The surface this binder covers is mostly β-sheet: a patch rich in leucine, isoleucine and valine, bordered by a strand carrying serines and histidines. It belongs to a putative nickel-responsive regulator from Archaea, possibly just one domain of it.

The target sequence: MGREMKFGVYIPKELAHELDECMKALGVTNKSKIIQEALRLFIAEHRWRVHGKALGAVIVLYNHDVPNVDESLTDIQHGFLDLILSSLHIHLSKNMCAQIIVVRGSTEQLKDLVGKLMELRGVELVRTVIIGLER

The starting design, a 73-residue minibinder: EVTFERDGNDFTLTFSDPKQGEIFLKITIEKLAEVVGTQNTEAVDNFFEQMGELAIAMAENDDDDDEIEIEIV

Every structure and effect described here comes from a model's assessment of the predicted interface, and none is measured. The binder's second strand pairs with the target's bordering strand, while its two helices lie across the sheet. Changes are always to the binder, and the starting design is the first running best.

Q: What happens with threonine 14 to isoleucine, phenylalanine 15 to leucine and glycine 37 to alanine?

A: Thr14 rests on target His91, Phe15 on target Ile90, and Gly37 grazes target Ile131. The variant comes out far behind in the prediction, with no reliable binding arrangement. Disturbed strand packing is a possibility, but the three changes cannot be separated here.

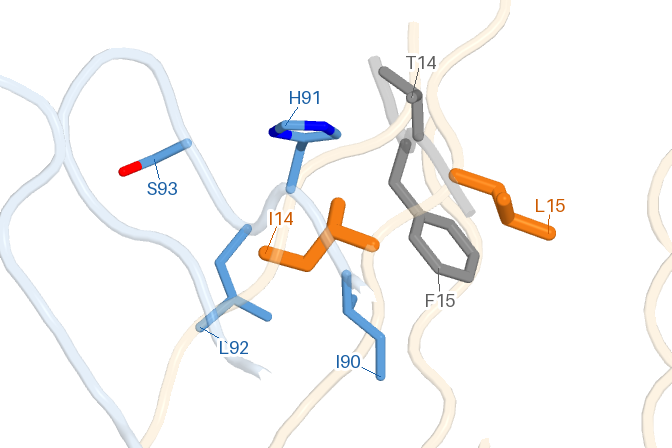
Phenylalanine 15 to leucine and threonine 14 to isoleucine, overlaid on the earlier pose near target Ile90, His91 and Leu92, with old side chains gray, new ones orange and target residues blue. The close-ups each come from a single predicted structure, whose polar contacts are dashed; some don't hold up in repeat predictions, and the text doesn't count them.

Q: And threonine 14 to isoleucine alone?

A: Thr14 sits in the pairing strand, against target His91. The calculation strongly disfavors the change and cannot place the binder confidently. Trading a hydroxyl for more hydrocarbon is enough to upset this particular design, though the contacts do not reveal why.

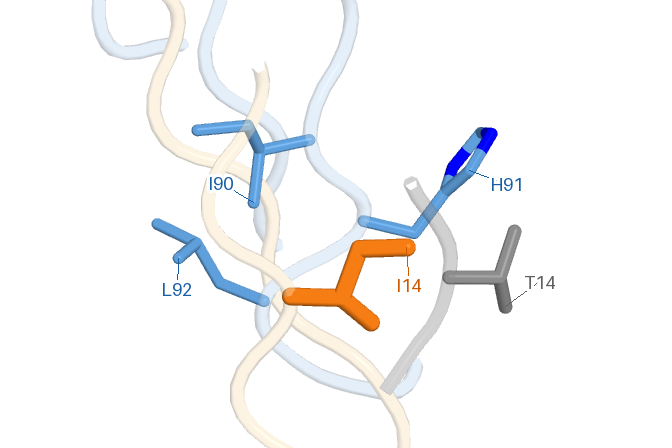
Threonine 14 to isoleucine, overlaid on the earlier pose beside target Ile90, His91 and Leu92.

Q: What about glutamine 20 to leucine with isoleucine 23 to arginine?

A: Both lie in the first helix, without steady target contact. Predicted affinity increases, and this becomes the running best. The new side chains also stay off the target, but binder Phe24 now meets target Ile90. The benefit is probably indirect, perhaps a better-seated helix.

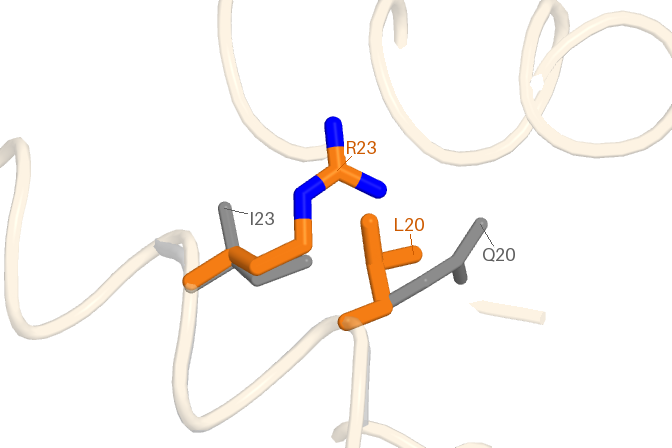
Glutamine 20 to leucine and isoleucine 23 to arginine, with no target residue near enough to draw.

Q: How does asparagine 40 to tyrosine fare?

A: Asn40, in the loop between the helices, has no lasting contact with the target. The variant falls behind in the prediction, and its placement is uncertain. Contacts offer no explanation, although asparagine often supports turns that other residues fit less well.

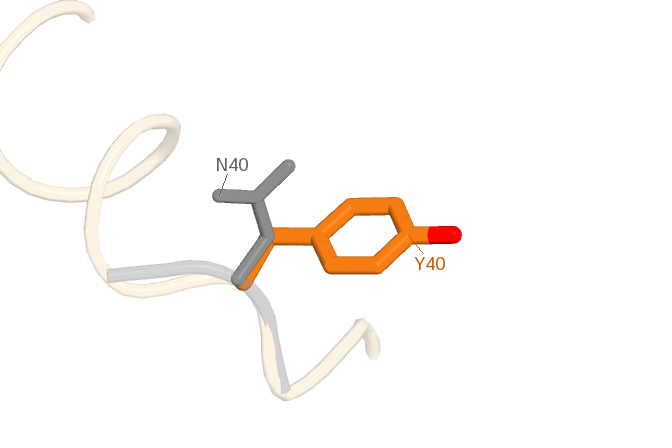
Asparagine 40 to tyrosine, with no target residue close enough to show.

Q: What comes of asparagine 9 to histidine, phenylalanine 11 to valine, threonine 14 to alanine and glutamine 39 to alanine?

A: Asn9 hydrogen-bonds to the backbone of target Leu85, touches Ser86 and pairs with Ser87. Phe11 pairs with target Ser87 and His89 and covers Leu88. Thr14 and Gln39 meet target His91 and Leu133, respectively. The set is predicted to destabilize the complex severely, leaving no trustworthy pose. Shrinking three contacting side chains while altering a hydrogen bonder plausibly removes too much.

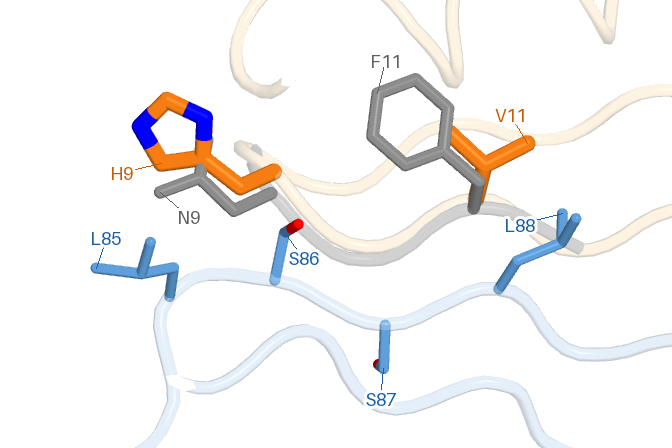
Phenylalanine 11 to valine and asparagine 9 to histidine, beside target Leu85 through Leu88.

Q: What does phenylalanine 11 to tyrosine do?

A: Phe11 lies on target Leu88, its backbone bonded to Ser87 and His89. Predicted affinity is essentially unchanged, so the running best stays. Tyr11 keeps those contacts, while binder Val36 trades target Leu55 for Val129. The shared ring apparently does the packing, with little added by the hydroxyl.

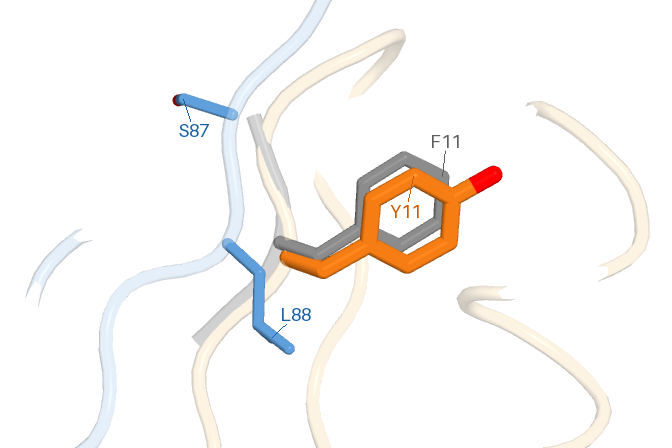
Phenylalanine 11 to tyrosine, next to target Ser87 and Leu88.

Q: What about threonine 12 to leucine?

A: Thr12 only brushes target Leu88, His89 and His91. The variant is heavily disfavored by the calculation, and no dependable pose emerges. Threonine's branched side chain suits β-strands, so it may help hold the pairing strand in shape.

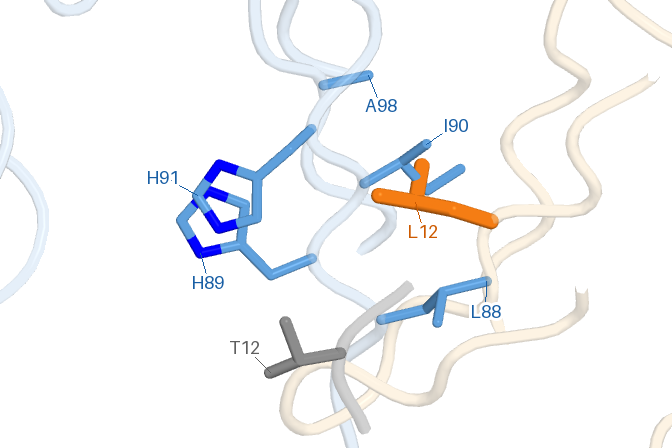
Threonine 12 to leucine, overlaid on the earlier pose near target Leu88, His89 and His91.

Q: How about asparagine 9 to tyrosine, leucine 13 to isoleucine, phenylalanine 15 to serine and glycine 21 to valine?

A: Asn9 engages target Leu85 through Ser87. Leu13 covers target Leu88 and pairs with His89 and His91, Phe15 covers target Ile90 and pairs with His91, and Gly21 skims target Leu92. Predicted affinity drops sharply, and the model finds no convincing arrangement. Losing the Asn9 amide and the Phe15 ring are plausible causes, though neither is isolated.

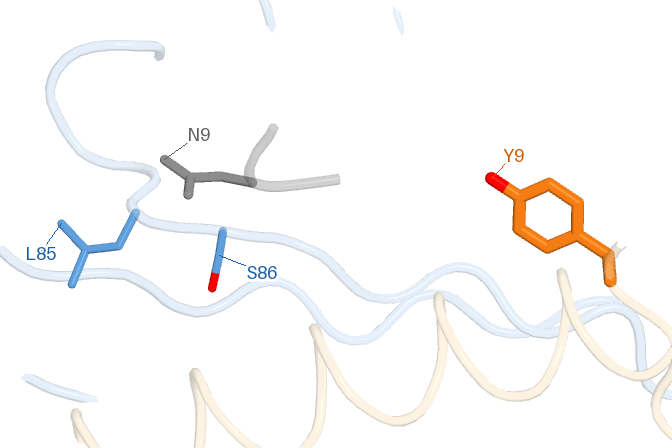
Asparagine 9 to tyrosine, overlaid on the earlier pose by target Leu85 and Ser86.

Q: What follows from valine 36 to leucine?

A: Val36, in the first helix, touches target Leu55, Gly56 and Ile131. The change is predicted to stabilize the complex and joins the running best. Leu36 keeps Leu55 and Gly56 and reaches Val129 in place of Ile131. Glycine has no side chain, so target Gly56 likely leaves a hollow that the longer leucine fills better.

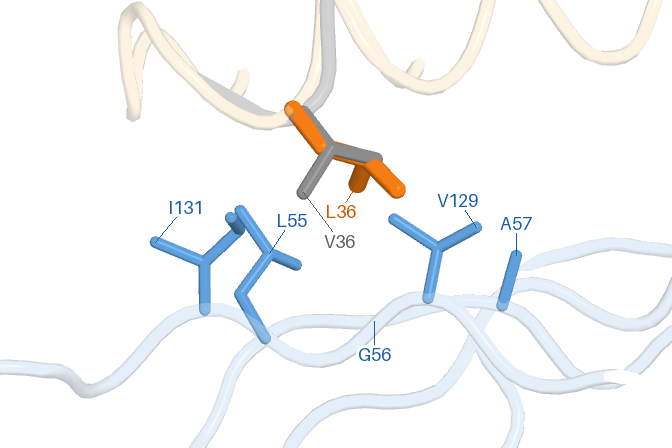
Valine 36 to leucine, among target Leu55, Gly56, Val129 and Ile131.

Q: And isoleucine 29 to leucine with leucine 36 to phenylalanine?

A: Ile29 leans on target Ile59, and Leu36 on target Leu55, Gly56 and Val129. This pair lands far behind in the prediction, without a credible pose. Both positions remain hydrophobic, so shape probably matters: the ring may overfill the hollow, or Leu29 may fit poorly.

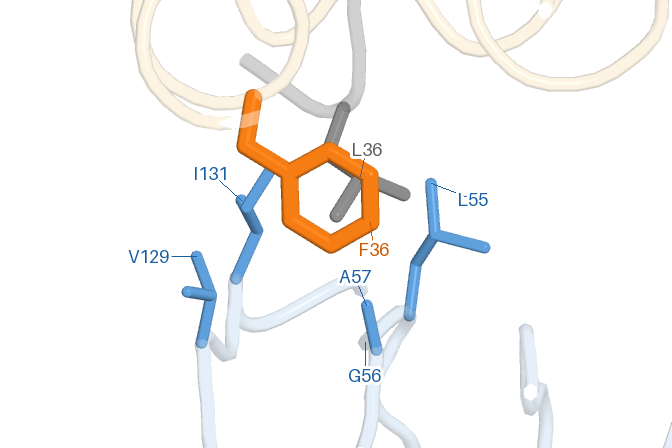
Leucine 36 to phenylalanine, among target Leu55, Gly56, Val129 and Ile131.

Q: What happens with phenylalanine 24 to leucine and leucine 25 to alanine?

A: Phe24 contacts target Ile90, while Leu25 spans target Leu92, Ala98 and Ile100. Predicted affinity decreases. Leu24 loses steady contact, Ala25 merely grazes Ile90 and Leu92, and binder Phe48 leaves target Ile100. Binder Thr41 gains target Leu85 and binder Asp45 bonds to target Ser86, but that apparently cannot repay the lost hydrophobic cover.

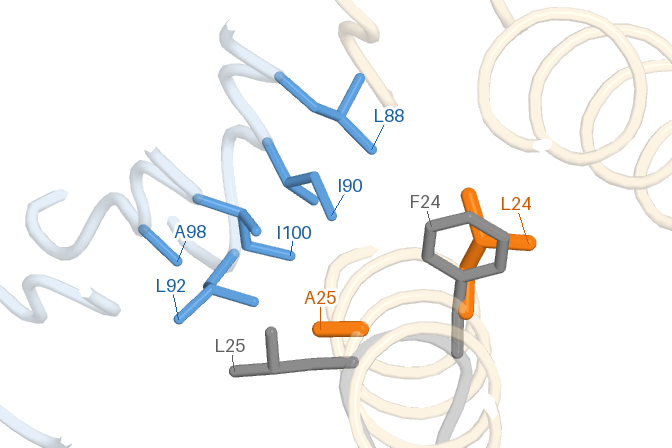
Leucine 25 to alanine and phenylalanine 24 to leucine, near target Ile90, Leu92, Ala98 and Ile100.

Q: How does asparagine 9 to glutamine fare?

A: Asn9 bonds to the backbone of target Leu85, touches Ser86 and pairs with Ser87. The calculation disfavors the change. Gln9 keeps the serine contacts but loses the Leu85 bond, suggesting that an extra methylene misplaces the amide. Elsewhere, binder Leu32 gains target Val102 and binder Pro18 loses target Ser93.

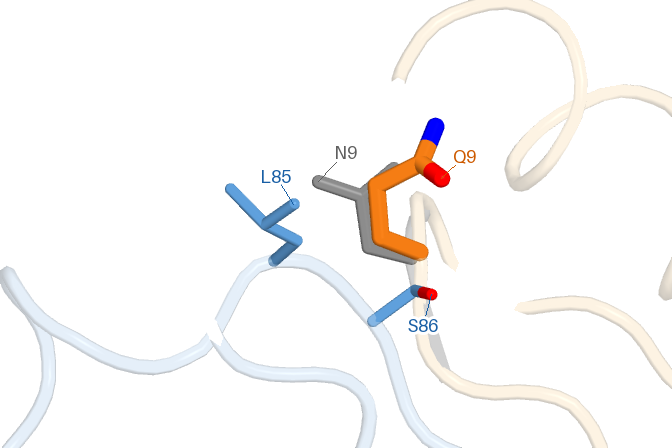
Asparagine 9 to glutamine, beside target Leu85 and Ser86.

Q: What about leucine 13 to isoleucine, threonine 14 to isoleucine, glycine 21 to alanine and threonine 41 to glutamate?

A: Leu13 covers target Leu88 and pairs with His89 and His91, and Thr14 rests on that same His91. Gly21 and Thr41 lightly touch target Leu92 and Arg104, respectively. The variant comes out ahead in the prediction, and all four changes carry forward.

Both isoleucines keep their predecessors' contacts, Ala21 settles against Leu92, and Glu41 still only brushes Arg104. Binder Leu32 gains target Val102, while binder Phe15 and Pro18 lose their hold on target Ile90, His91 and Ser93. Isoleucine's preference for strands and alanine's for helices may contribute. Ile14 was strongly disfavored alone in the starting design, so its effect evidently depends on context.

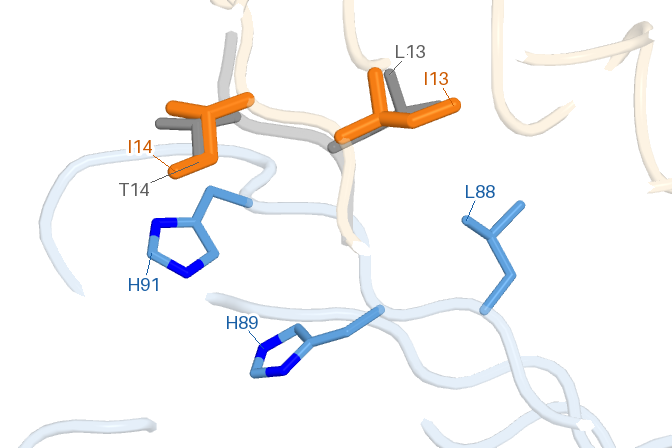
Leucine 13 to isoleucine and threonine 14 to isoleucine, against target Leu88, His89 and His91.

Q: What comes of phenylalanine 11 to tyrosine, glutamine 39 to glutamate and glutamate 53 to lysine?

A: Phe11 engages target Ser87 through His89, Gln39 skims target Leu55 and Ile131 through Glu134, and Glu53 has no steady partner on the target. Predicted affinity falls steeply. Tyr11 preserves its contacts, Glu39 rests on Ile131, and Lys53 stays clear. Since tyrosine was neutral earlier, the charge changes are suspects, but the contacts do not account for so large a loss.

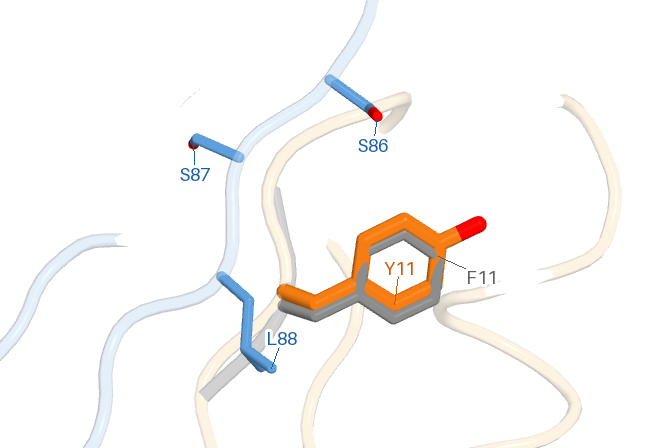
Phenylalanine 11 to tyrosine, by target Ser86, Ser87 and Leu88.

Q: How about isoleucine 13 to alanine, leucine 32 to alanine, glutamine 39 to leucine and phenylalanine 48 to valine?

A: Ile13 covers target Leu88 within the strand pairing, Leu32 meets target Ala57 and Val102, and Gln39 brushes the region around target Leu133. Phe48 spans target Ser86 through Leu88, Ile100 and Val102. The calculation disfavors this variant by a wide margin and yields no reliable pose. Trimming three large hydrophobic side chains probably hollows out the interface.

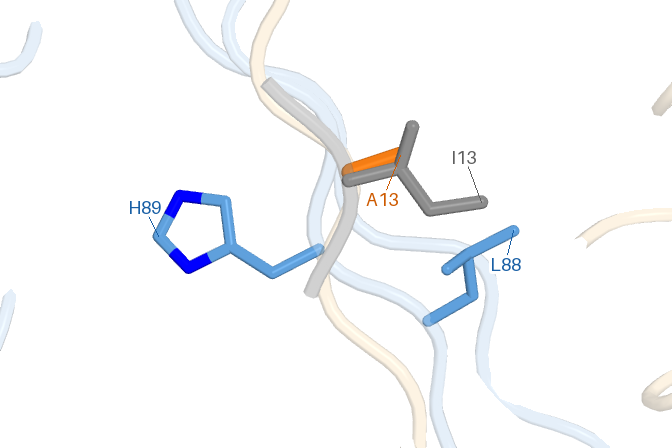
Isoleucine 13 to alanine, overlaid on the earlier pose near target Leu88 and His89.

Q: What does aspartate 45 to asparagine do?

A: Asp45, in the second helix, has no steady target contact in the running best. The prediction is about level, and the change is not kept. Asn45 finds no partner either, so the charge seems to matter little here.

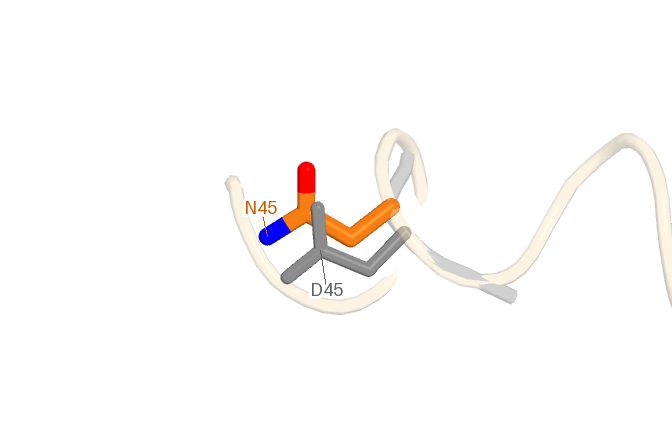
Aspartate 45 to asparagine, with no target residue within drawing range.

Q: What follows from isoleucine 14 to tyrosine, isoleucine 29 to tryptophan, leucine 36 to threonine and glutamine 39 to histidine?

A: Ile14 touches target His91, Ile29 target Ile59, and Leu36 target Leu55, Gly56 and Val129, while Gln39 skirts the area of target Leu133. Together the changes are predicted to destabilize the complex greatly, and its arrangement becomes uncertain. Tryptophan may crowd the sheet while the small, polar threonine underfills the hollow.

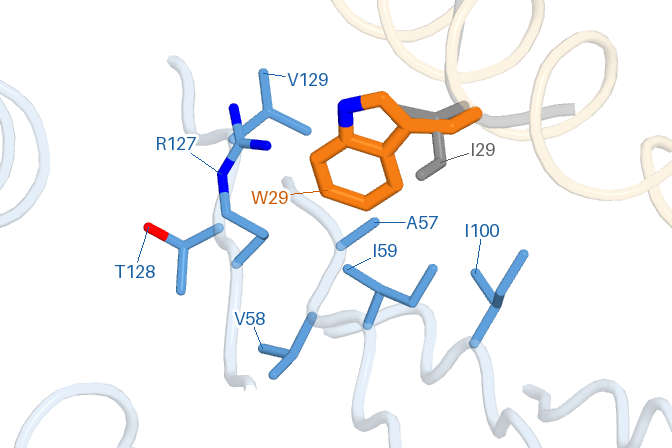
Isoleucine 29 to tryptophan, near target Ala57, Ile59, Ile100 and Val129.

Q: And alanine 33 to proline, glycine 37 to alanine and aspartate 45 to asparagine?

A: Ala33 grazes target Val129, Gly37 grazes target Ile131, and Asp45 lacks a steady contact. Predicted affinity increases, making this the running best. Pro33 presses against Val129, Ala37 remains marginal, and Asn45 hydrogen-bonds to target Ser86. Binder Phe15 and Pro18 recover their lost contacts, while binder Leu25 and Leu32 give up target Ile100 and Val102, respectively. Asn45 alone made no difference, so the helix changes probably contribute, perhaps by reseating the binder.

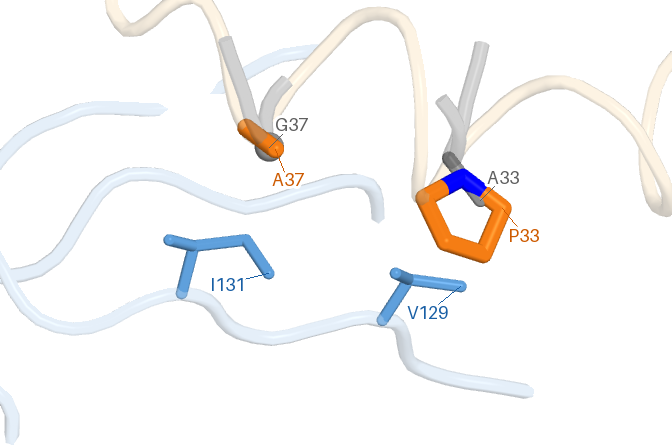
Alanine 33 to proline and glycine 37 to alanine, beside target Val129 and Ile131.

Q: What happens with phenylalanine 11 to tyrosine and phenylalanine 15 to leucine?

A: Phe11 engages target Ser87 through His89, and Phe15 covers target Ile90 and pairs with His91. The variant comes out behind in the prediction. Tyr11 holds its contacts, but Leu15 only brushes His91, and binder Pro18 and Phe48 lose target Ser93 and Ile100. Given tyrosine's earlier neutrality, the missing ring at 15 is the likelier cause.

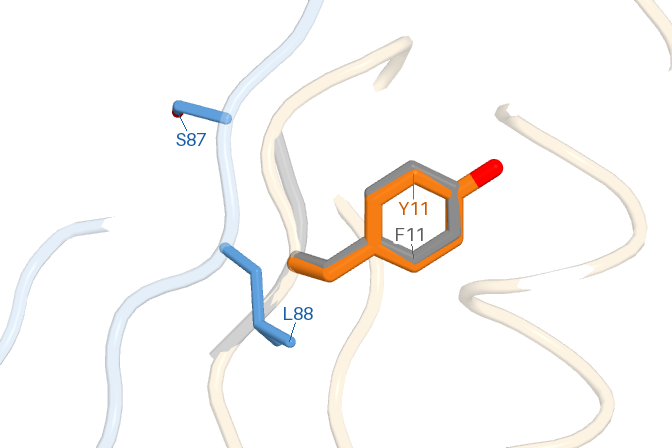
Phenylalanine 11 to tyrosine, alongside target Ser87 and Leu88.

The best design overall carries Ile13, Ile14, Leu20, Ala21, Arg23, Pro33, Leu36, Ala37, Glu41 and Asn45. It comes out far ahead of the start in the prediction, with a confidently modelled interface.

Its sequence: EVTFERDGNDFTIIFSDPKLAERFLKITIEKLPEVLATQNEEAVNNFFEQMGELAIAMAENDDDDDEIEIEIV

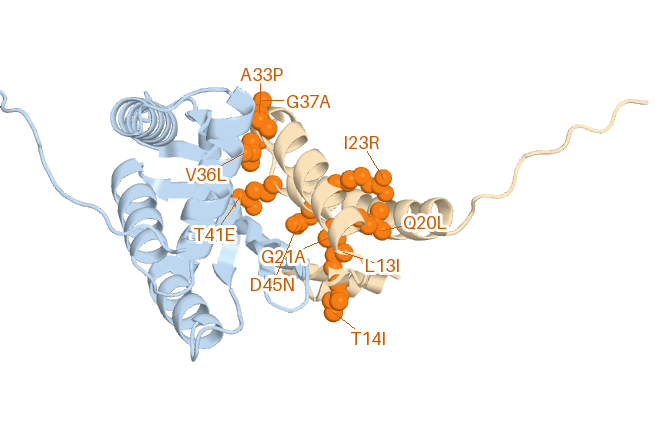
The final complex, with the target pale blue, the binder pale orange and side chains that differ from the start as orange spheres.

So what does this target want? The predictions favor a binder strand whose backbone pairs with target Ser87, His89 and His91. Along it, they favor a short amide at binder position 9 for the backbone of target Leu85, threonine at 12, an aromatic ring at 11 and an aliphatic side chain at 13 over target Leu88, and phenylalanine at 15 over target Ile90. Binder Asp10 and Asn45 add hydrogen bonds to target Ser87 and Ser86.

Across the sheet, they favor closely fitted hydrophobic cover: binder Phe24 and Leu25 around target Ile90 and Leu92, Ile29 and Leu32 on target Ile59, and Phe48 over target Leu88, Ile100 and Val102. The clearest single gain is leucine at binder position 36, over target Gly56.

The predictions argue against lengthening the amide at 9, or placing leucine at 12 or tyrosine at 40. Variants that shrink the large hydrophobic side chains or put rings at 29 or 36 also fall behind, though those changes only appear in combinations. As Ile14 shows, a change disfavored in one design can belong to a favored combination in another.